# Side-chain swaps in a minibinder against a bacterial DUF4280 domain-containing protein

Target sequence: MGDLLNASSTLMCPHGGMVTVSPANSKVTVGGGPVVLDSDTFTIGGCAFMLGPNPHPCLQVQWMSTVLQSSCDGSKPLSMDSVGMCKAGDGAVQGTVMIQATQAQVSGL

Starting binder sequence: SDLRIFILIEKGIVTIIIKDDNGKTKTAIFDLSKYDEYKGKQYPFLFPDIKSKADFPFFIKDKGKKYPFFIKVEKDKDGKSLVKVIRQ

Structure prediction before any mutation:
């Protein structure tokens, strides 16, 4: 249970990368922006992670937990309590998404 | 046809706006200071020819309190699309 994420939410990887959301499939708007779903595309830009001397940036998010009781045509909304894995281009998990801000008016179950 | 649902909250007033692709719009307005009067009631809206399904329980937060709401998009017994705003 946590406040729902929308397209204006601030999401980052642990290495300073910014998450960009493409919420093309969300039909519900809260807090002035469309609710984001686990089926939306979450890409990471500007991650400075290094694996030894080599740049190894996080590039995408894979969500592991969502709002349990909700669905929008089979896709599930995300909240402050959701857990997303930050993945590099080779699929390596390099930490979890830091959800830093979202709307405060509507929470999921 | 498909639905878009807008949930707007300002000064304890919840406005739920439901639009279809054809421009048909239905609006439900709830005053949270009167939430106990809404609890357990359904507020159905009929939309023809809707293909979407949704089952969306949520809380609206206001002044440190949480108010249960539901939006459910389903077919009625006659095959027409019904959107219910349902509270626990």
């Amino acid at each position: 249970m946590g406040d729902l994420l929308n397209a204006s939410s601030t999401l980052m990887c642990p290495h300073g990368g910014m998450v960009t959301v493409s919420p093309a499939n969300s039909k519900v708007t809260v807090g002035g922006g469309p609710v984001v779903l686990d089926s939306d595309t979450f890409t990471i830009g500007g991650c400075a992670f290094m694996l030894g001397p080599n740049p190894h940036p996080c590039l995408q998010v894979q969500w592991m937990s969502t709002v349990l009781q909700s669905s929008c045509d089979g896709s599930k909304p995300l909240s402050m309590d959701s857990v997303g894995m930050c993945k590099a281009g080779d699929g390596a998990v390099q930490g979890t998404v830091m959800i830093q801000a979202t709307q405060a008016q509507v929470s999921g179950l | 046809s498909d639905l878009r649902i807008f949930i707007l909250i300002e000064k304890g007033i919840v406005t739920i706006i439901i639009k279809d692709d054809n421009g048909k719009t239905k609006t439900a307005i709830f005053d949270l200071s009167k939430y106990d009067e809404y609890k357990g009631k359904q507020y159905p809206f009929l939309f023809p020819d809707i293909k979407s399904k949704a089952d969306f329980p949520f809380f609206i937060k206001d002044k440190g309190k949480k108010y249960p709401f539901f939006i459910k998009v389903e077919k009625d017994k006659d095959g027409k699309s019904l959107v219910k705003v349902i509270r626990q």

The target is a bacterial DUF4280 domain-containing protein, and the site is made of its loops. The 88-residue minibinder meets them mainly through strands 1 and 5. Strand 1 runs beside target Lys27 to Val30 and reaches Gln105. Strand 5 and the loop before it follow target Gln69 to Asp73 and Gln105 to Leu109, and also touch the target's N-terminus.

All structures and effects on binding are computed, not measured. Each candidate is compared with the reference, the best design up to that point, which is initially the starting binder.

## Strand 1, Asp2 and the middle of strand 5

The first candidate carries R4W, at a strand 1 arginine that only grazes target Lys27. With this swap, binding would probably be about the same, and the reference is kept. The tryptophan does rest against Lys27, but this added contact seems to bring no net benefit.

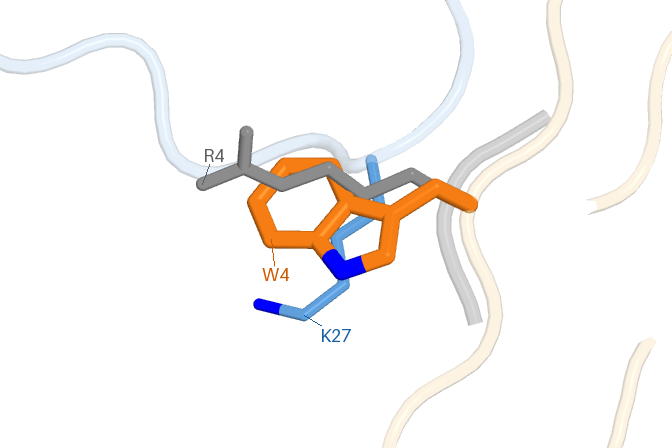
Binder swap R4W beside target Lys27, with the old side chain in gray, the new one in orange and the target residue in blue. The close-ups each come from a single predicted structure, whose polar contacts are dashed; a bond that most other predictions lack is treated as absent in the text.

F56P replaces a strand 5 phenylalanine that lies against target Leu4, Val28, Ser70 and Pro77. The likely result is a large loss of affinity. The candidate cannot be placed reliably on the target. Proline lacks both the aromatic ring and the backbone NH, so it may leave this largely nonpolar patch uncovered while also distorting the strand.

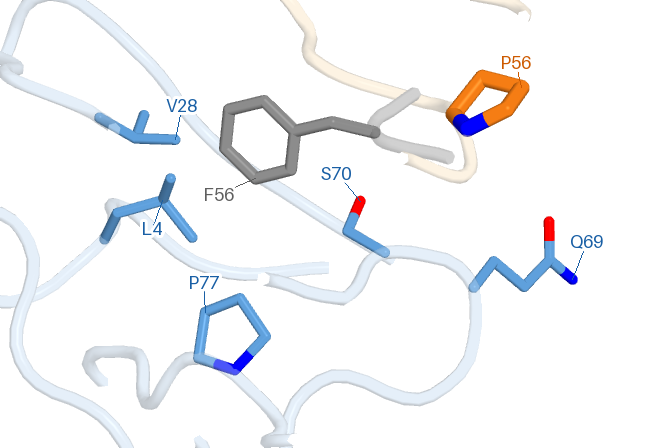
Binder swap F56P with target Leu4, Val28, Gln69, Ser70 and Pro77.

D2Y alters a binder loop aspartate that leans on target Lys27 and forms a salt bridge with it, while sitting near the like charge of target Asp73. The computed verdict is detrimental. No dependable bound structure emerges. Losing the attraction to Lys27 may cost more than is saved by easing repulsion from Asp73.

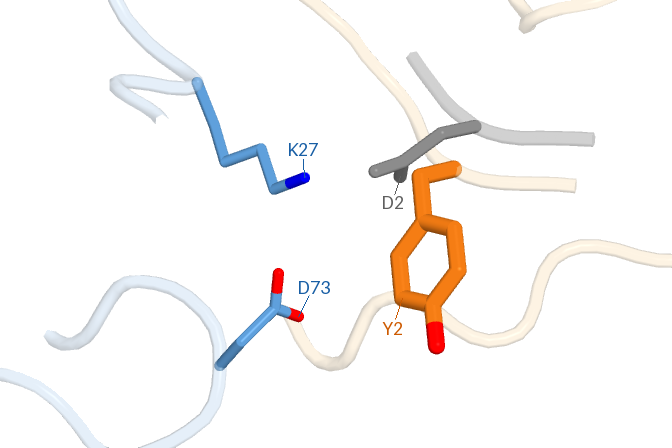
Binder swap D2Y with target Lys27 and Asp73.

I5L changes a strand 1 isoleucine whose backbone hydrogen-bonds to the backbone of target Lys27 and Thr29, and whose side chain meets Val28. With leucine here, binding would probably be little affected, and the swap is not retained. Leucine keeps those contacts, although binder Phe56 loses touch with target Pro77. An aliphatic side chain of the same size apparently serves equally well.

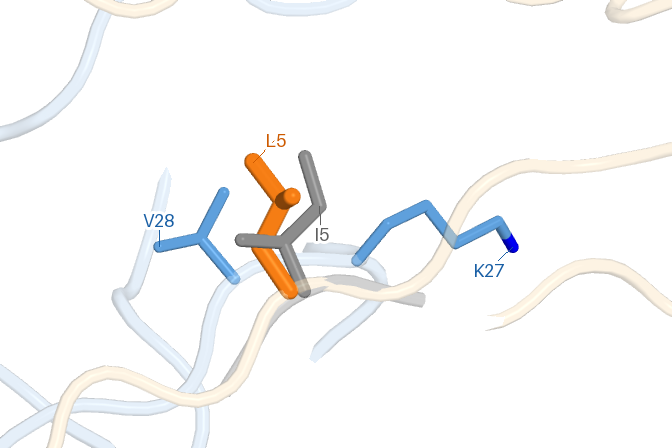
Binder swap I5L with target Lys27 and Val28.

F56E puts glutamate in place of the binder ring that contacts target Leu4, Val28, Ser70 and Pro77. The prediction reads as a severe drop in affinity. The binding geometry is uncertain, but a plausible cause is that a carboxylate would have to shed water on a surface that offers it little compensation.

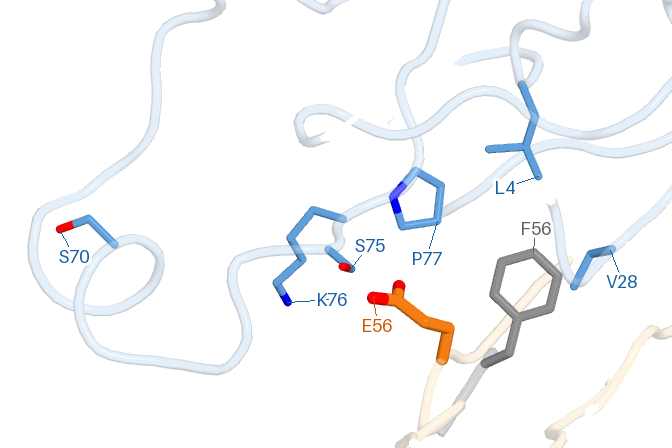
Binder swap F56E with target Leu4, Val28, Ser70, Ser75, Lys76 and Pro77.

The next candidate combines R4G and I5E. Binder Arg4 has only marginal contact with target Lys27, whereas Ile5 pairs with the target backbone and covers Val28. In the model, the combination is strongly detrimental, and it yields no trustworthy complex. Glycine could loosen the strand and glutamate could spoil the nonpolar contact, but their effects cannot be separated.

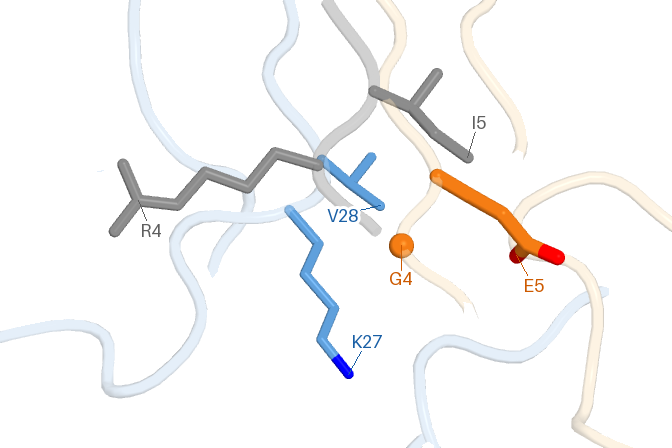
Binder swaps R4G and I5E with target Lys27 and Val28.

I5Q changes only the binder isoleucine that lies along target Lys27, Val28 and Thr29. If this swap were made, binding would probably be badly compromised. The new contacts cannot be assigned with confidence. Because glutamine is neutral and leucine is tolerated, polarity even without charge appears to suit the Val28 contact poorly.

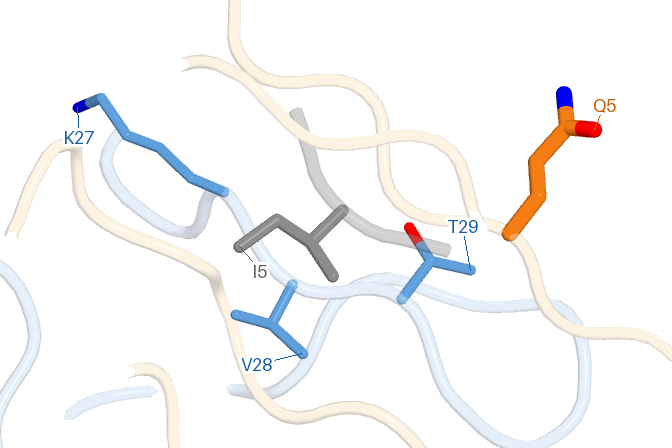
Binder swap I5Q, laid onto the earlier design's pose, with target Lys27, Val28 and Thr29.

L3E and F58Y come together. Binder Leu3 just brushes target Lys27, and binder Phe58 sits against target Val106. The expected result is a large loss of affinity, and the model does not settle on a bound arrangement. A new charge on strand 1, a hydroxyl near the nonpolar Val106, or both could be responsible.

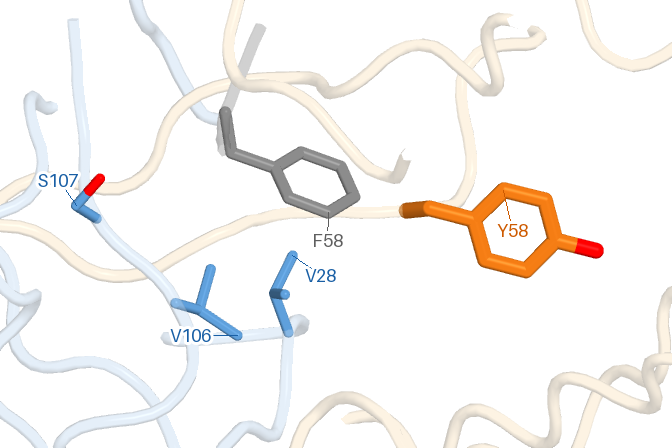
Binder swap F58Y, laid onto the earlier design's pose, with target Val28, Val106 and Ser107.

L3V shortens the same binder leucine, at the fringe of target Lys27. The computed verdict is beneficial, and this candidate becomes the reference. Valine also scarcely reaches Lys27, so the contacts do not explain the gain. Its β-branched side chain favors extended backbones and may steady the beginning of strand 1.

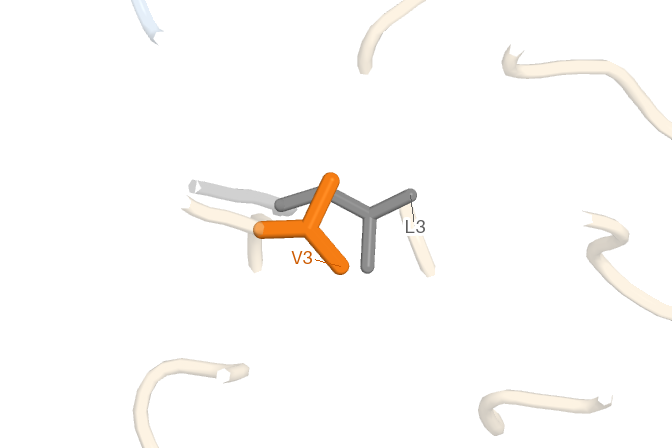
Binder swap L3V, with no target residue close enough to be drawn.

With Val3 carried forward, I5Y places an aromatic ring at the binder position that touches target Val28 and bonds to Lys27 and Thr29. With this swap, binding would probably be much weaker. Tyrosine preserves those contacts, while binder Phe56 parts from target Pro77. The tolerated I5L has the same side effect, so the contacts alone do not account for the loss. The larger, more polar ring may simply fit less well.

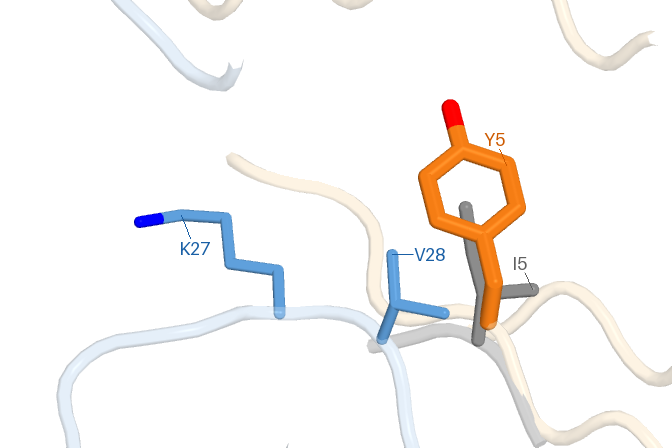
Binder swap I5Y with target Lys27 and Val28.

## The far end of strand 1 and the binder loops

I9N replaces a binder isoleucine that rests on target Gln105 and also makes a backbone hydrogen bond to it. The prediction points to a steep fall in affinity. No reliable placement is found. Asparagine offers less nonpolar surface and is a poorer strand former, so it may weaken both the packing and the local backbone geometry.

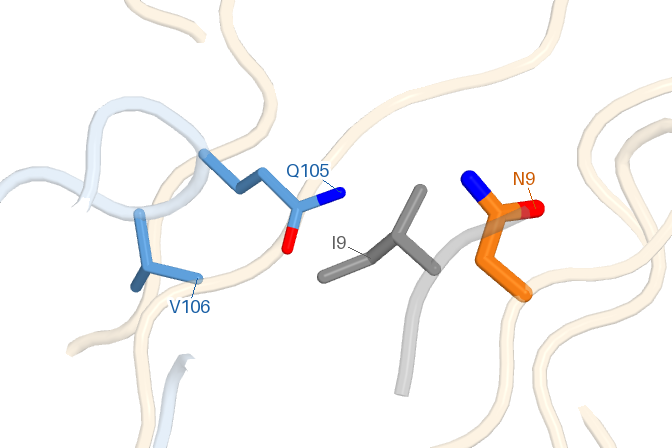
Binder swap I9N, laid onto the earlier design's pose, with target Gln105 and Val106.

D2S puts serine in place of the binder aspartate that is salt-bridged to target Lys27. The swap is computed to be detrimental. Serine makes only glancing contact with the lysine. Since a small neutral residue and the bulky tyrosine both fare worse than aspartate, the missing charge is a likelier cause than size.

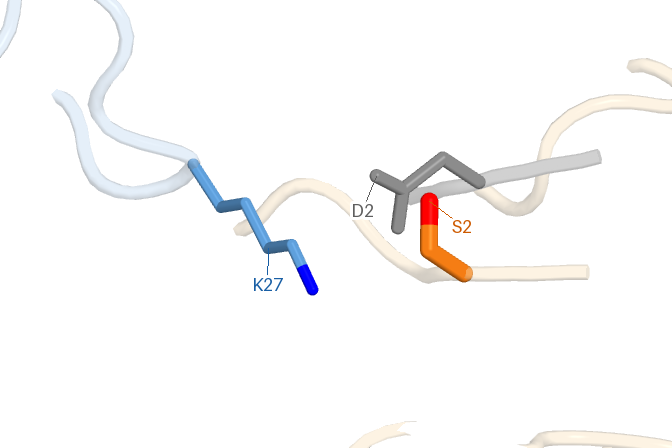
Binder swap D2S with target Lys27.

I7N falls in the middle of strand 1, where the reference isoleucine pairs with the backbone of target Thr29 and lies against Val30. With asparagine here, binding would probably be severely impaired. The modelled complex is too uncertain to interpret. As with glutamine at binder position 5, an amide is presumably a poor partner for a target valine.

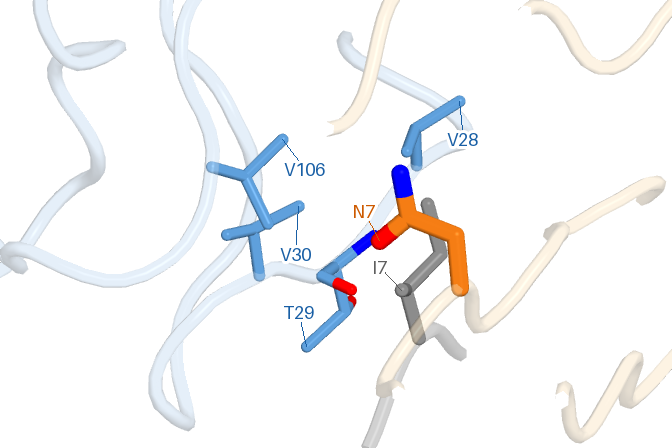
Binder swap I7N, laid onto the earlier design's pose, with target Val28, Thr29, Val30 and Val106.

K53D reverses the charge of a binder loop lysine whose backbone hydrogen-bonds to target Asp73. A loss of affinity is the likely outcome. The aspartate still bonds to Asp73, but the backbone-to-backbone link is gone. Both it and binder Asp2 now lie near the target carboxylate, which suggests repulsion among the clustered acids.

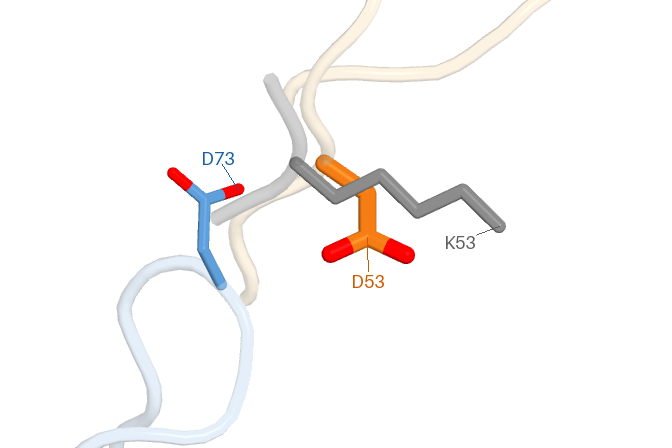
Binder swap K53D with target Asp73.

## Along strand 5

D55E lengthens an acidic binder residue that pairs, backbone to backbone, with target Ser71. The computed effect is inconsequential, and the reference stands. The Ser71 bond persists, as expected for a contact that does not use the side chain. Elsewhere, binder Phe59 gains packing against target Ser107, and binder Asp2 loses its salt bridge to target Lys27. These shifts may offset each other, or the bridge may be only part of what Asp2 contributes.

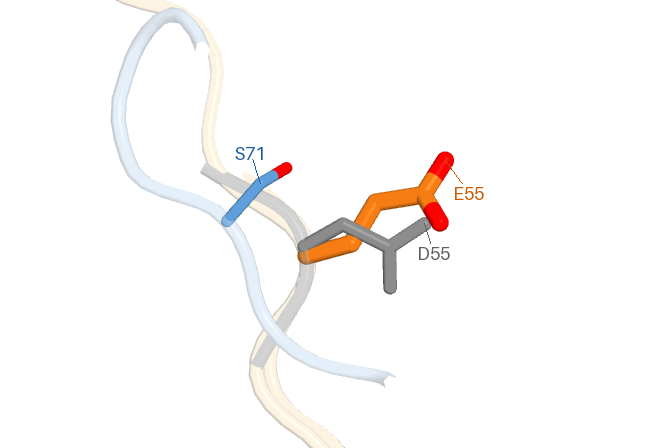
Binder swap D55E with target Ser71.

F56Y adds a hydroxyl to the binder ring seated among target Leu4, Val28 and Ser70. If this swap were made, binding would probably be greatly reduced. The candidate has no well-defined position on the target. Together with the proline and glutamate results, this suggests a site that needs a large nonpolar group but lacks room or a partner for a hydroxyl.

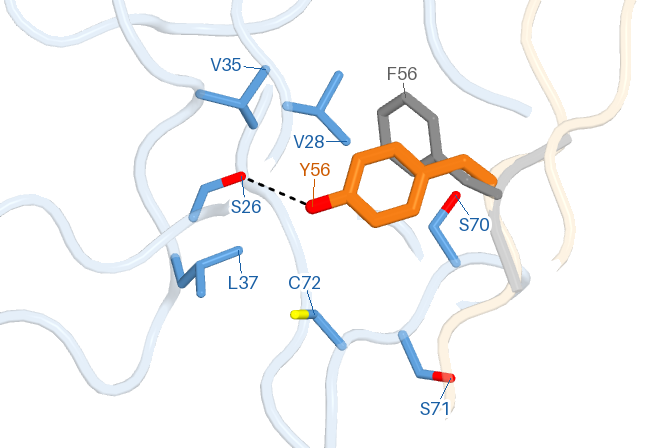
Binder swap F56Y with target Ser26, Val28, Val35, Leu37, Ser70, Ser71 and Cys72.

F59I replaces a binder phenylalanine that, in the reference, contacts target Leu109 and hydrogen-bonds to the backbone of Ser107. The prediction reads as a gain in affinity, and the swap joins L3V in the reference. Isoleucine keeps both interactions and restores a contact with target Met1 that is present in the starting binder. A branched aliphatic group may fit better between these nonpolar residues while also supporting the strand.

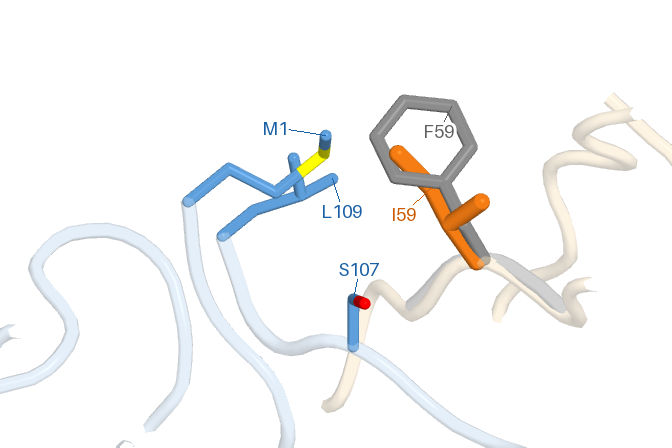
Binder swap F59I with target Met1, Ser107 and Leu109.

A54I and I60V are made together. Binder Ala54 rests on target Cys72, while binder Ile60 only skims target Gln105 and Val106. The computed verdict is beneficial, and both swaps are carried forward. Ile54 keeps the Cys72 contact and extends to target Lys27, whereas Val60 retains only a light touch on Gln105. The wider packing at position 54 is a plausible cause, but neither swap is tested alone, so the gain belongs to the pair.

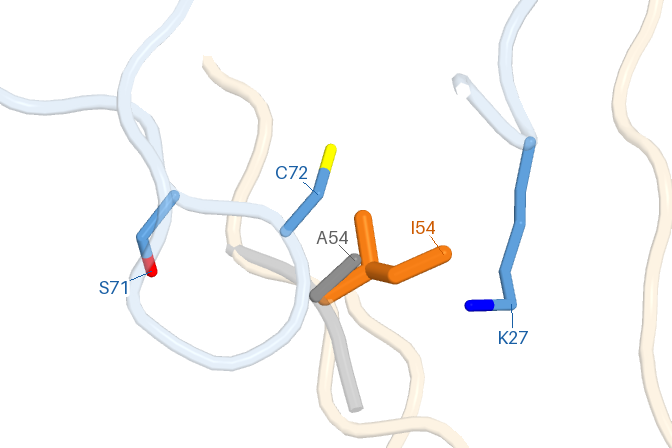
Binder swap A54I with target Lys27, Ser71 and Cys72.

## The whole interface

The best design overall carries L3V, A54I, F59I and I60V. It is predicted to bind far better than the starting binder, and its interface is modelled with confidence.

Final binder sequence: SDVRIFILIEKGIVTIIIKDDNGKTKTAIFDLSKYDEYKGKQYPFLFPDIKSKIDFPFIVKDKGKKYPFFIKVEKDKDGKSLVKVIRQ

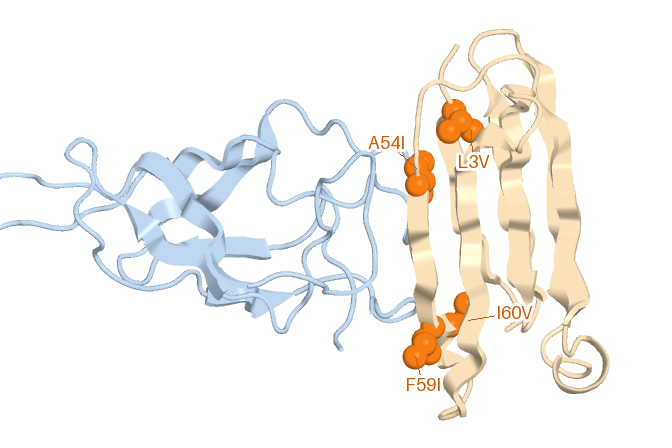
The whole final complex, with the target in pale blue, the binder in pale orange and the side chains that differ from the start as orange spheres.

The predictions favor a binder whose strands hydrogen-bond to the backbone of the target's loops and set closely fitting nonpolar side chains beside those bonds. On strand 1, this means isoleucine or leucine at position 5 against target Val28, and isoleucine at positions 7 and 9 against target Val30 and Gln105. On strand 5, it means phenylalanine at position 56 against target Leu4, Val28 and Ser70, and isoleucine at position 59 against target Met1 and Leu109. Valine is preferred to leucine at binder position 3, and Ile54 with Val60 is favored as a pair.

At the edge of the site, the predictions favor an acidic binder residue at position 2, near target Lys27, and lysine over aspartate at position 53, beside target Asp73. Binder Pro57, Phe58 and Lys61 also line the interface, the last forming a salt bridge with target Asp3, although no candidate isolates their contributions. Binder positions 4 and 55 accept tryptophan and glutamate, respectively, with little predicted change.

The binder changes that the predictions argue against are polar side chains at positions 5, 7 and 9, tyrosine at position 5, loss of the charge at position 2, an acid at position 53, and proline, glutamate or even tyrosine in place of Phe56.